Mutating a nanobody against a fungal peroxiredoxin

The starting design is a 116-residue nanobody that sits mainly against loops of its target, a thioredoxin-dependent peroxiredoxin from Agaricomycetes.

Target: MTFQSLIGKPAPSITLPNYDGQTFTFTPGGTGLPAAIFFYPHAGTYGCTREACQFRDAIAEKHTFKPGRVQIIGISTDSVKKQQAFVEKEKLTYPVLSDVDKVAVTAYGVGKGLMGLATVARVTFIIDKKGILRDALDATVNYGAHSKFVSKWLDKLDEEDKAAAPATT

Starting design: QLQLVESGGGLVQAGGSMRLSCAASGSIIDYAMGWHRQAPGKQRELVAAIFFDDTGYDDSVKGRFTISRDNTKNTVYLQMNSLKVEDTAVYYCARLIDEKKKEFYWGQGTQVTVSS

Here is the predicted structure of the unmutated complex.
Amino acid sequence: MTFQSLIGKPAPSITLPNYDGQTFTFTPGGTGLPAAIFFYPHAGTYGCTREACQFRDAIAEKHTFKPGRVQIIGISTDSVKKQQAFVEKEKLTYPVLSDVDKVAVTAYGVGKGLMGLATVARVTFIIDKKGILRDALDATVNYGAHSKFVSKWLDKLDEEDKAAAPATT
Amino acid sequence: QLQLVESGGGLVQAGGSMRLSCAASGSIIDYAMGWHRQAPGKQRELVAAIFFDDTGYDDSVKGRFTISRDNTKNTVYLQMNSLKVEDTAVYYCARLIDEKKKEFYWGQGTQVTVSS
């Protein structure tokens, strides 16, 4: 199964250990906020580090990424210990989940990256406030595209919300 | 145009080692690079890939082959240890052009022959 078959449908829920060892649950639509979930091949490698830091910087610097406007979640098949080291070294500010058994990878239909030789591709999913998976970017080599992809979608979702809002009294 | 030139192939006994080199005429630092091989009568297959410090290997070579790069020399290497007869193939260096279209710059190939 590939993630393409999931577009337009409710996103899969996730229950996985966070980097601190505590269980984290993602319930699509549960917060009333959009979510961006990014899968990456290996914690601590150059591309994964650049991508994770771009999301960290976007949360600190951009209005559309502020806490309370979007959930940002990182996932890889690395152990909790590796994810913890990654979060601590790079000062990441969002959940970073450990999917050693590929439960979320399988549920989201994430394929192999690095021309088929890496276990997990770099794929970012956009999930709207109702929990519907709207789009995905599969770009393992173009690691810099993912934060831009999310930024463009958050602007689009804001415009949809404005267009759907009833007129105020 | 980018050119990729493989070298280091030849004849080796099973259990032996060999190192392949791929010299690029331009920069490789920001690109995914790979080694593919094509055995007689088989399709070309990717066996090792590298992107910055991230590497991947086909299961048939994992633990025996190591891909590496020297960005100052624009060169990619494939260290092949514990060689088996089934590793006999033409080995091609490749630089990824477009991930979605699966387009590559290809080298001309270097023959590796493993004798029993």

Numbering runs sequentially along each chain, without an antibody scheme. The binder's CDR2 loop meets target His42, Thr45, Tyr46, Leu114, Val141 and Tyr143. CDR3 covers target Met115 and Ala139 to Val141, while framework Leu46 rests against target Met115 and Leu117. All structures and binding outcomes here are model predictions, and experiments might disagree. Each trial mutates the parent sequence, meaning the best binder so far.

Q: In CDR2, Phe51 contacts target Val141 and Tyr143, while Asp54 touches target Thr45 and hydrogen-bonds to His42. Does Phe51Tyr + Asp54Glu strengthen, weaken or preserve binding?

A: It weakens binding, by this prediction. Tyr51 adds contact with target Leu114 and a hydrogen bond to Val141's backbone, while Glu54 leaves His42 to bond with Thr45. Losing His42 may outweigh the gains, though the mutations' effects cannot be separated.

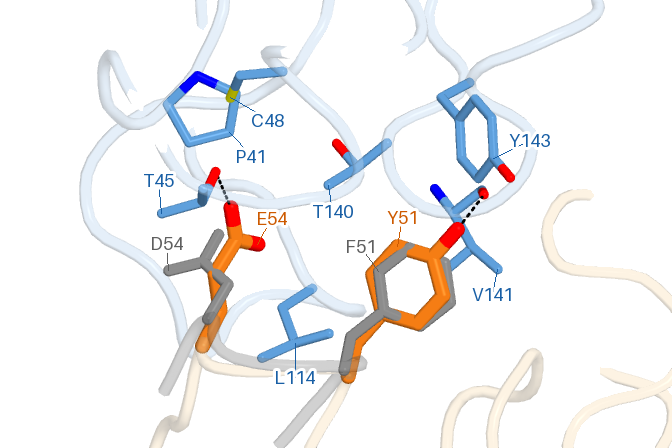
Phe51Tyr + Asp54Glu near target Thr45, Val141 and Tyr143, with old side chains gray, new ones orange and target residues blue. In every panel, a dashed line is a polar contact in that particular model; the text follows the consensus of the predictions, so the two can differ.

Q: Phe51 lies against target Val141 and Tyr143. Does the Phe51Glu variant hold on more tightly?

A: Seemingly not; its modelled grip loosens. Glu51 touches target Thr140 and bonds to Val141's backbone, but the ring's packing and binder Asp54's bond to His42 disappear. A charge probably suits this hydrophobic patch poorly.

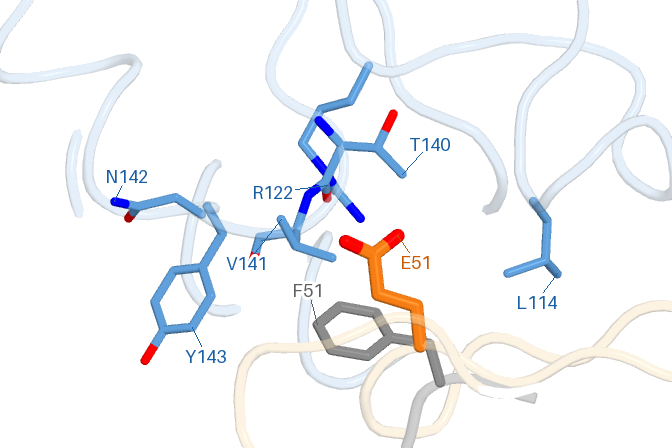
Phe51Glu near target Thr140, Val141 and Tyr143.

Q: CDR3 Leu96 touches target Met115 and Val141. Is Leu96Ile an improvement over the parent sequence?

A: No, it is a predicted step backward. Ile96 keeps Met115 but loses Val141, and the binder shifts. Branching nearer the backbone may fit these surroundings less well.

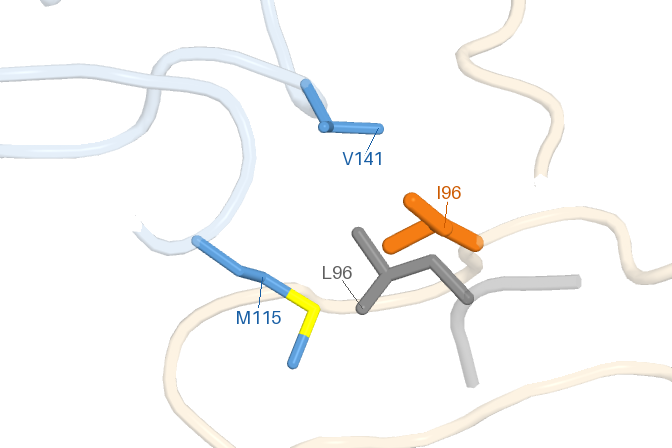
Leu96Ile near target Met115 and Val141.

Q: CDR2 Phe52 meets target Tyr46, and CDR3 Phe104 meets target Met115. What does Phe52Trp + Phe104Trp do to binding?

A: Predicted binding becomes stronger, and both mutations join the parent sequence. Each ring keeps its partner, while binder Lys102 gains Met115 and binder Ala49 loses Leu114. Larger rings may bury more surface, but neither can be credited alone.

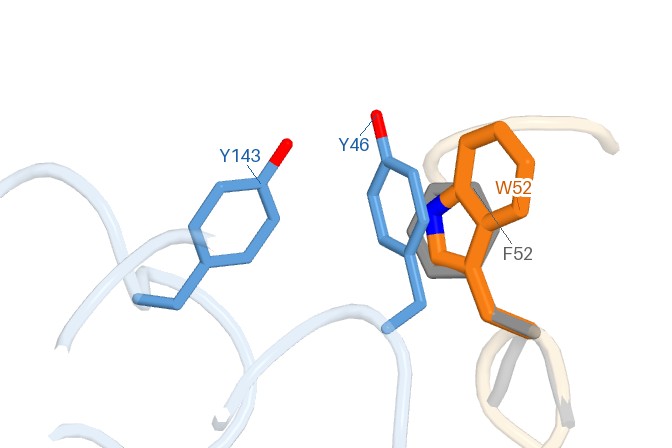
Phe52Trp near target Tyr46 and Tyr143.

Q: CDR2 Gly56 only grazes target Leu114 and Leu117. Would Gly56Asn make a stronger or weaker candidate?

A: Much weaker, the prediction suggests. Asn56 presses against target Leu117 and Ala118, so the added contact may amount to crowding. Glycine may also allow a backbone shape that this loop needs.

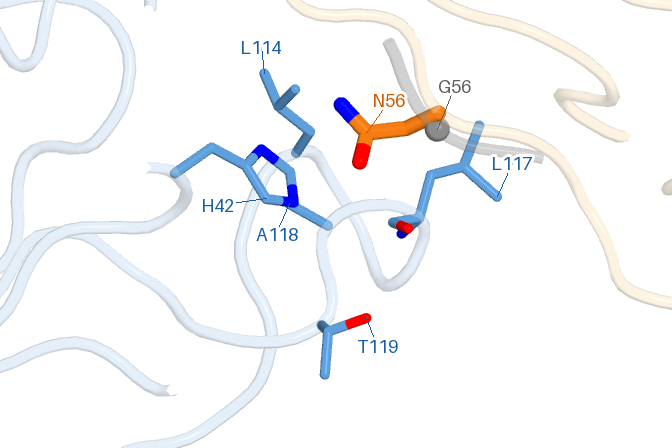
Gly56Asn near target Leu114, Leu117 and Ala118.

Q: Phe51 contacts target Val141 and Tyr143, and Gly56 skims target Leu114 and Leu117. Does Phe51Val + Gly56Ile strengthen, weaken or preserve binding?

A: It greatly weakens predicted binding. The binder cannot be placed reliably, so its new contacts are unknown. Both the lost ring and the bulk at 56 could contribute.

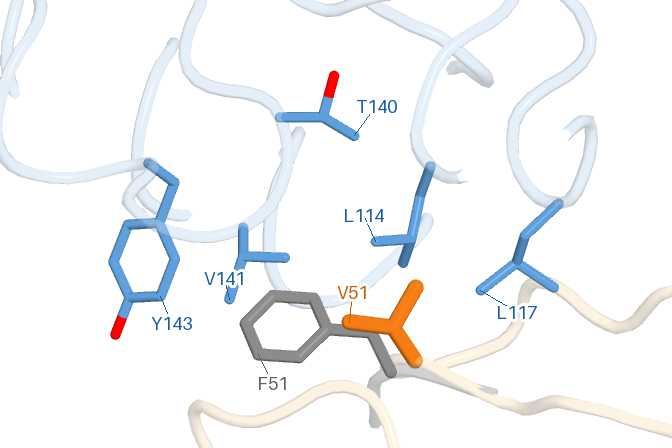
Phe51Val near target Leu114, Val141 and Tyr143.

Q: With Gly56 just brushing target Leu114 and Leu117, does Gly56Val alone give a tighter hold?

A: Seemingly not; the computed grip loosens sharply, and no dependable placement emerges. Even with Phe51 intact, a branched hydrophobic side chain appears not to fit.

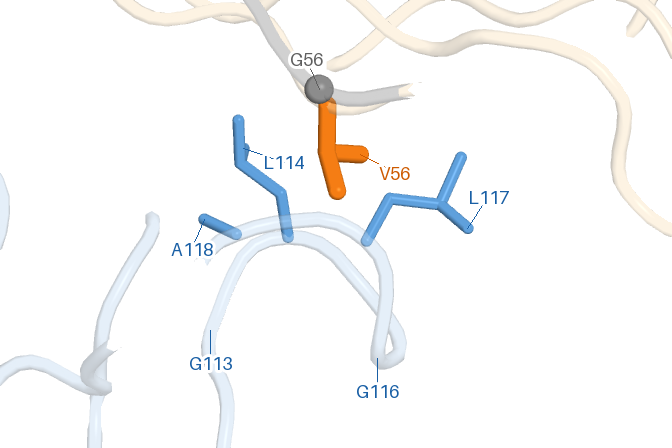
Gly56Val laid onto the earlier design's pose, near target Leu114 and Leu117.

Q: CDR2 Asp58 has only marginal contact with target Leu117. Does Asp58Gly improve on the parent sequence?

A: No, it is predicted to be on par, and Asp58 stays. Gly58 is just as peripheral, suggesting that this side chain contributes little.

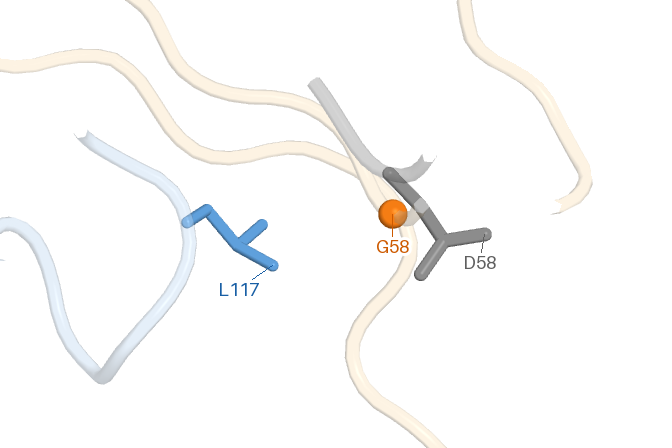
Asp58Gly near target Leu117.

Q: CDR1 Ala32 touches target Val141. What consequence does Ala32Ile have?

A: Modelled binding becomes stronger, and Ile32 is carried forward. It reaches target Leu114 and Thr140 as well as Val141, probably filling a largely hydrophobic gap. Binder Asp54 gains packing with His42. Binder Glu99 trades contacts at target Ala139 and Thr140 for Met115, and comes near the likewise negative Asp138.

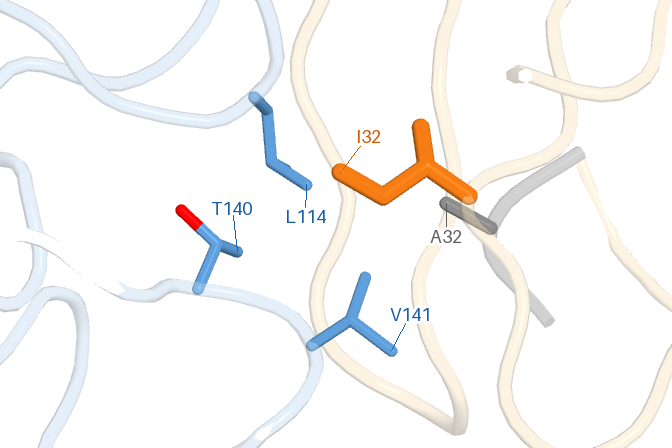
Ala32Ile near target Leu114, Thr140 and Val141.

Q: Trp52 rests on target Tyr46, while Asp54 bonds to target His42 and touches Thr45. Would Trp52Tyr + Asp54Thr be a stronger or weaker candidate?

A: Far weaker, as modelled. Tyr52 keeps Tyr46, but Thr54 exchanges both partners for target Leu114. The lost His42 bond is a plausible cause, although the smaller ring may matter too.

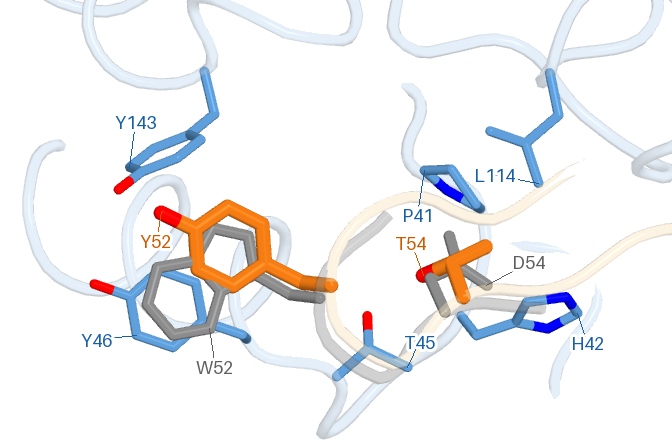
Trp52Tyr + Asp54Thr near target His42, Thr45, Tyr46 and Leu114.

Q: Asp58 scarcely reaches target Leu117. Does Asp58Phe strengthen, weaken or preserve binding?

A: It preserves binding, by this prediction, and the parent sequence stands. Even a ring makes little contact with Leu117, consistent with a position at the interface's edge.

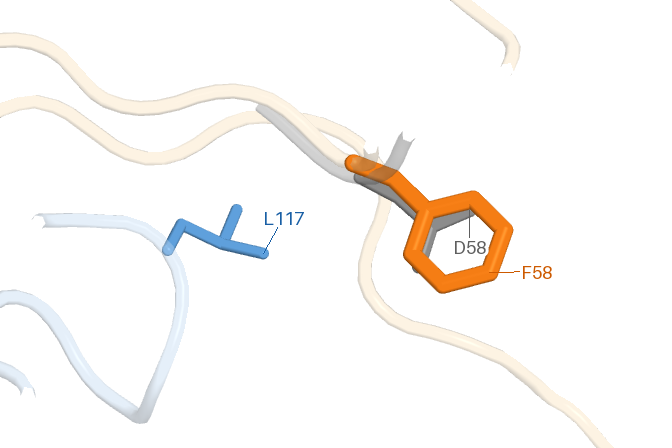
Asp58Phe near target Leu117.

Q: Leu96 now lies against only target Met115. Does the Leu96Val variant hold on more tightly?

A: Yes, according to the prediction, and Val96 is kept. It retains Met115, and binder Glu99 is no longer close to target Asp138, which may ease repulsion. Valine branches like the isoleucine that fares worse here earlier, but it is smaller, and with Ile32 present, position 96 has no Val141 contact to lose.

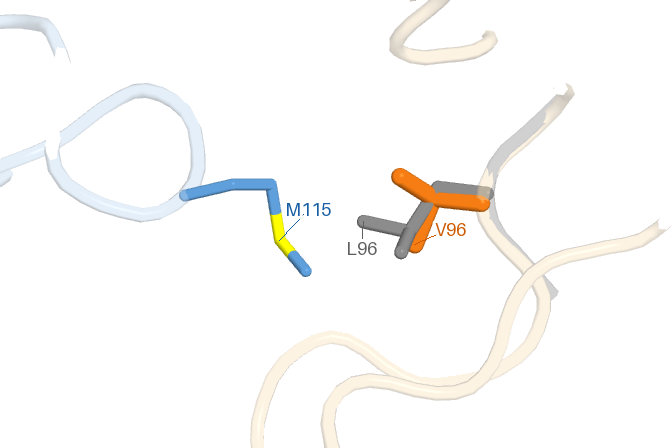
Leu96Val near target Met115.

Q: Asp54 engages target His42 and Thr45, while Gly56 grazes target Leu114 and Leu117. Is Asp54Leu + Gly56Met an improvement?

A: No, it is a large predicted step backward. Leu54 loses the hydrogen bond and makes only glancing contacts. Met56 meets target Gly116 and Leu117, while binder Leu46 loses Met115 and Leu117. Crowding and the lost polar anchor probably outweigh gains such as a bond from binder Asp30 to target Tyr143.

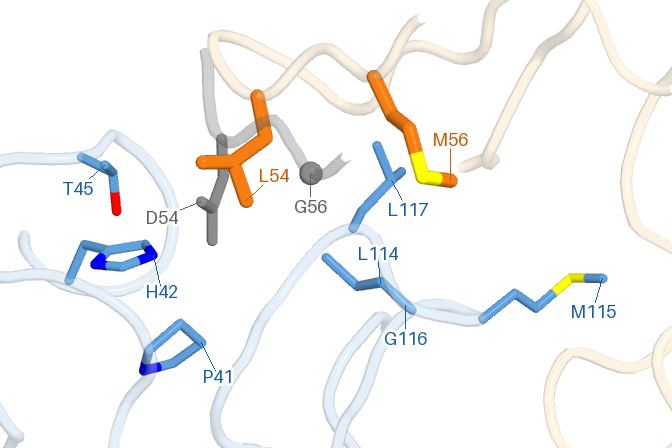
Asp54Leu + Gly56Met near target His42, Thr45, Gly116 and Leu117.

Q: In CDR3, Val96 and Glu99 touch target Met115, and Glu99 hydrogen-bonds to target Thr140. How does Val96Leu + Glu99Lys affect binding?

A: Predicted binding becomes much weaker. Both residues keep Met115, and Lys99 swaps the Thr140 bond for a salt bridge with target Asp138. Binder Asp54 loses its packing against His42 and Thr45. Restoring leucine probably explains part of the decline, leaving lysine's share uncertain.

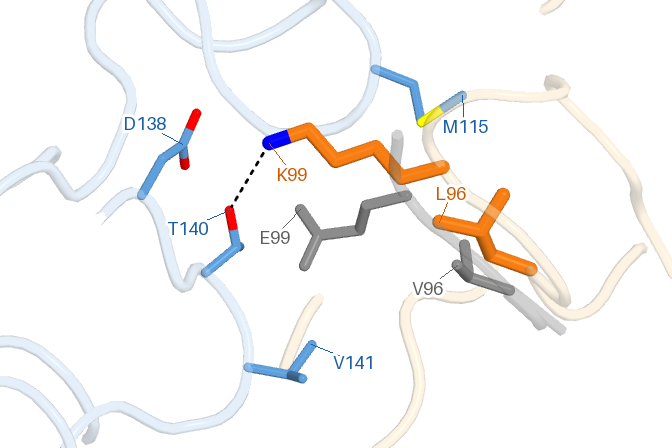
Val96Leu + Glu99Lys near target Met115, Asp138 and Thr140.

Q: CDR1 Asp30 brushes target Val141 and Tyr143, while Glu99 contacts target Met115 and Thr140. Would Asp30Lys + Glu99Arg bind more strongly or more weakly?

A: Far more weakly, as computed. Lys30 only skims Val141, while Arg99 keeps both partners and adds a salt bridge to target Asp138. Packing is lost between binder Ile32 and Thr140 and between binder Asp54 and His42, but the contacts do not clearly explain so large a drop.

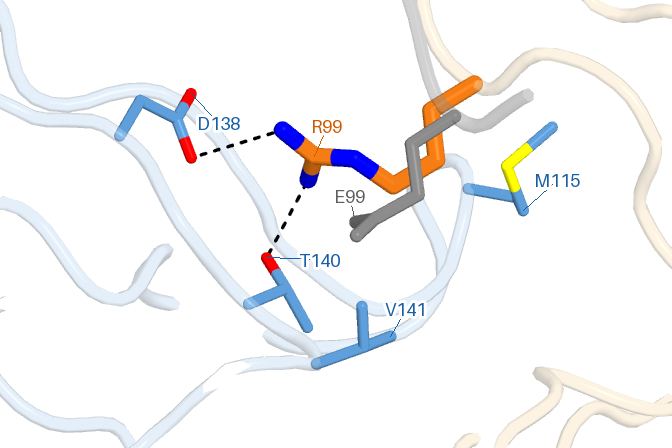
Glu99Arg near target Met115, Asp138 and Thr140.

The best design overall carries Ala32Ile + Phe52Trp + Leu96Val + Phe104Trp. It has a confidently modelled interface and is predicted to bind far better than the start.

Final design: QLQLVESGGGLVQAGGSMRLSCAASGSIIDYIMGWHRQAPGKQRELVAAIFWDDTGYDDSVKGRFTISRDNTKNTVYLQMNSLKVEDTAVYYCARVIDEKKKEWYWGQGTQVTVSS

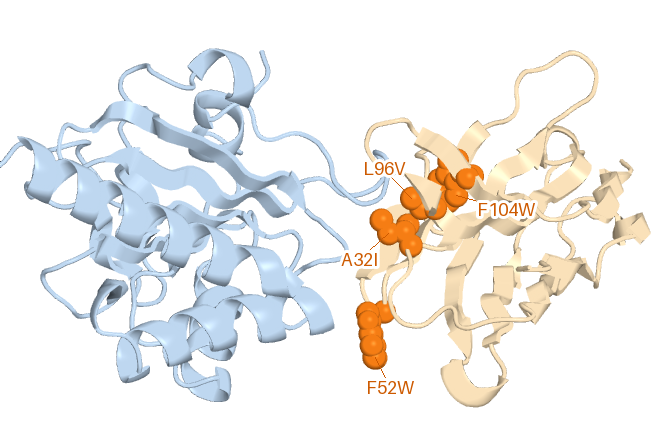
The final complex, with the target pale blue, the binder pale orange and side chains that differ from the start as orange spheres.

Against this target, the predictions favor well-fitted hydrophobic side chains: binder Ile32 against target Leu114 and Val141, Phe51 against Val141 and Tyr143, and, with Ile32 present, a compact Val96 on Met115. Tryptophans at binder positions 52 and 104, tested only as a pair, cover target Tyr46 and Met115. The favored designs also retain hydrogen bonds from binder Asp53 to the Tyr46 backbone, Asp54 to His42 and Glu99 to Thr140.

The predictions favor keeping glycine at binder position 56, while position 58 tolerates both small and large replacements. They argue against glutamate at 51 and, less certainly because the mutations come in pairs, against replacing Asp54 or making position 99 positive. An added hydrogen bond or salt bridge does not by itself ensure better predicted binding.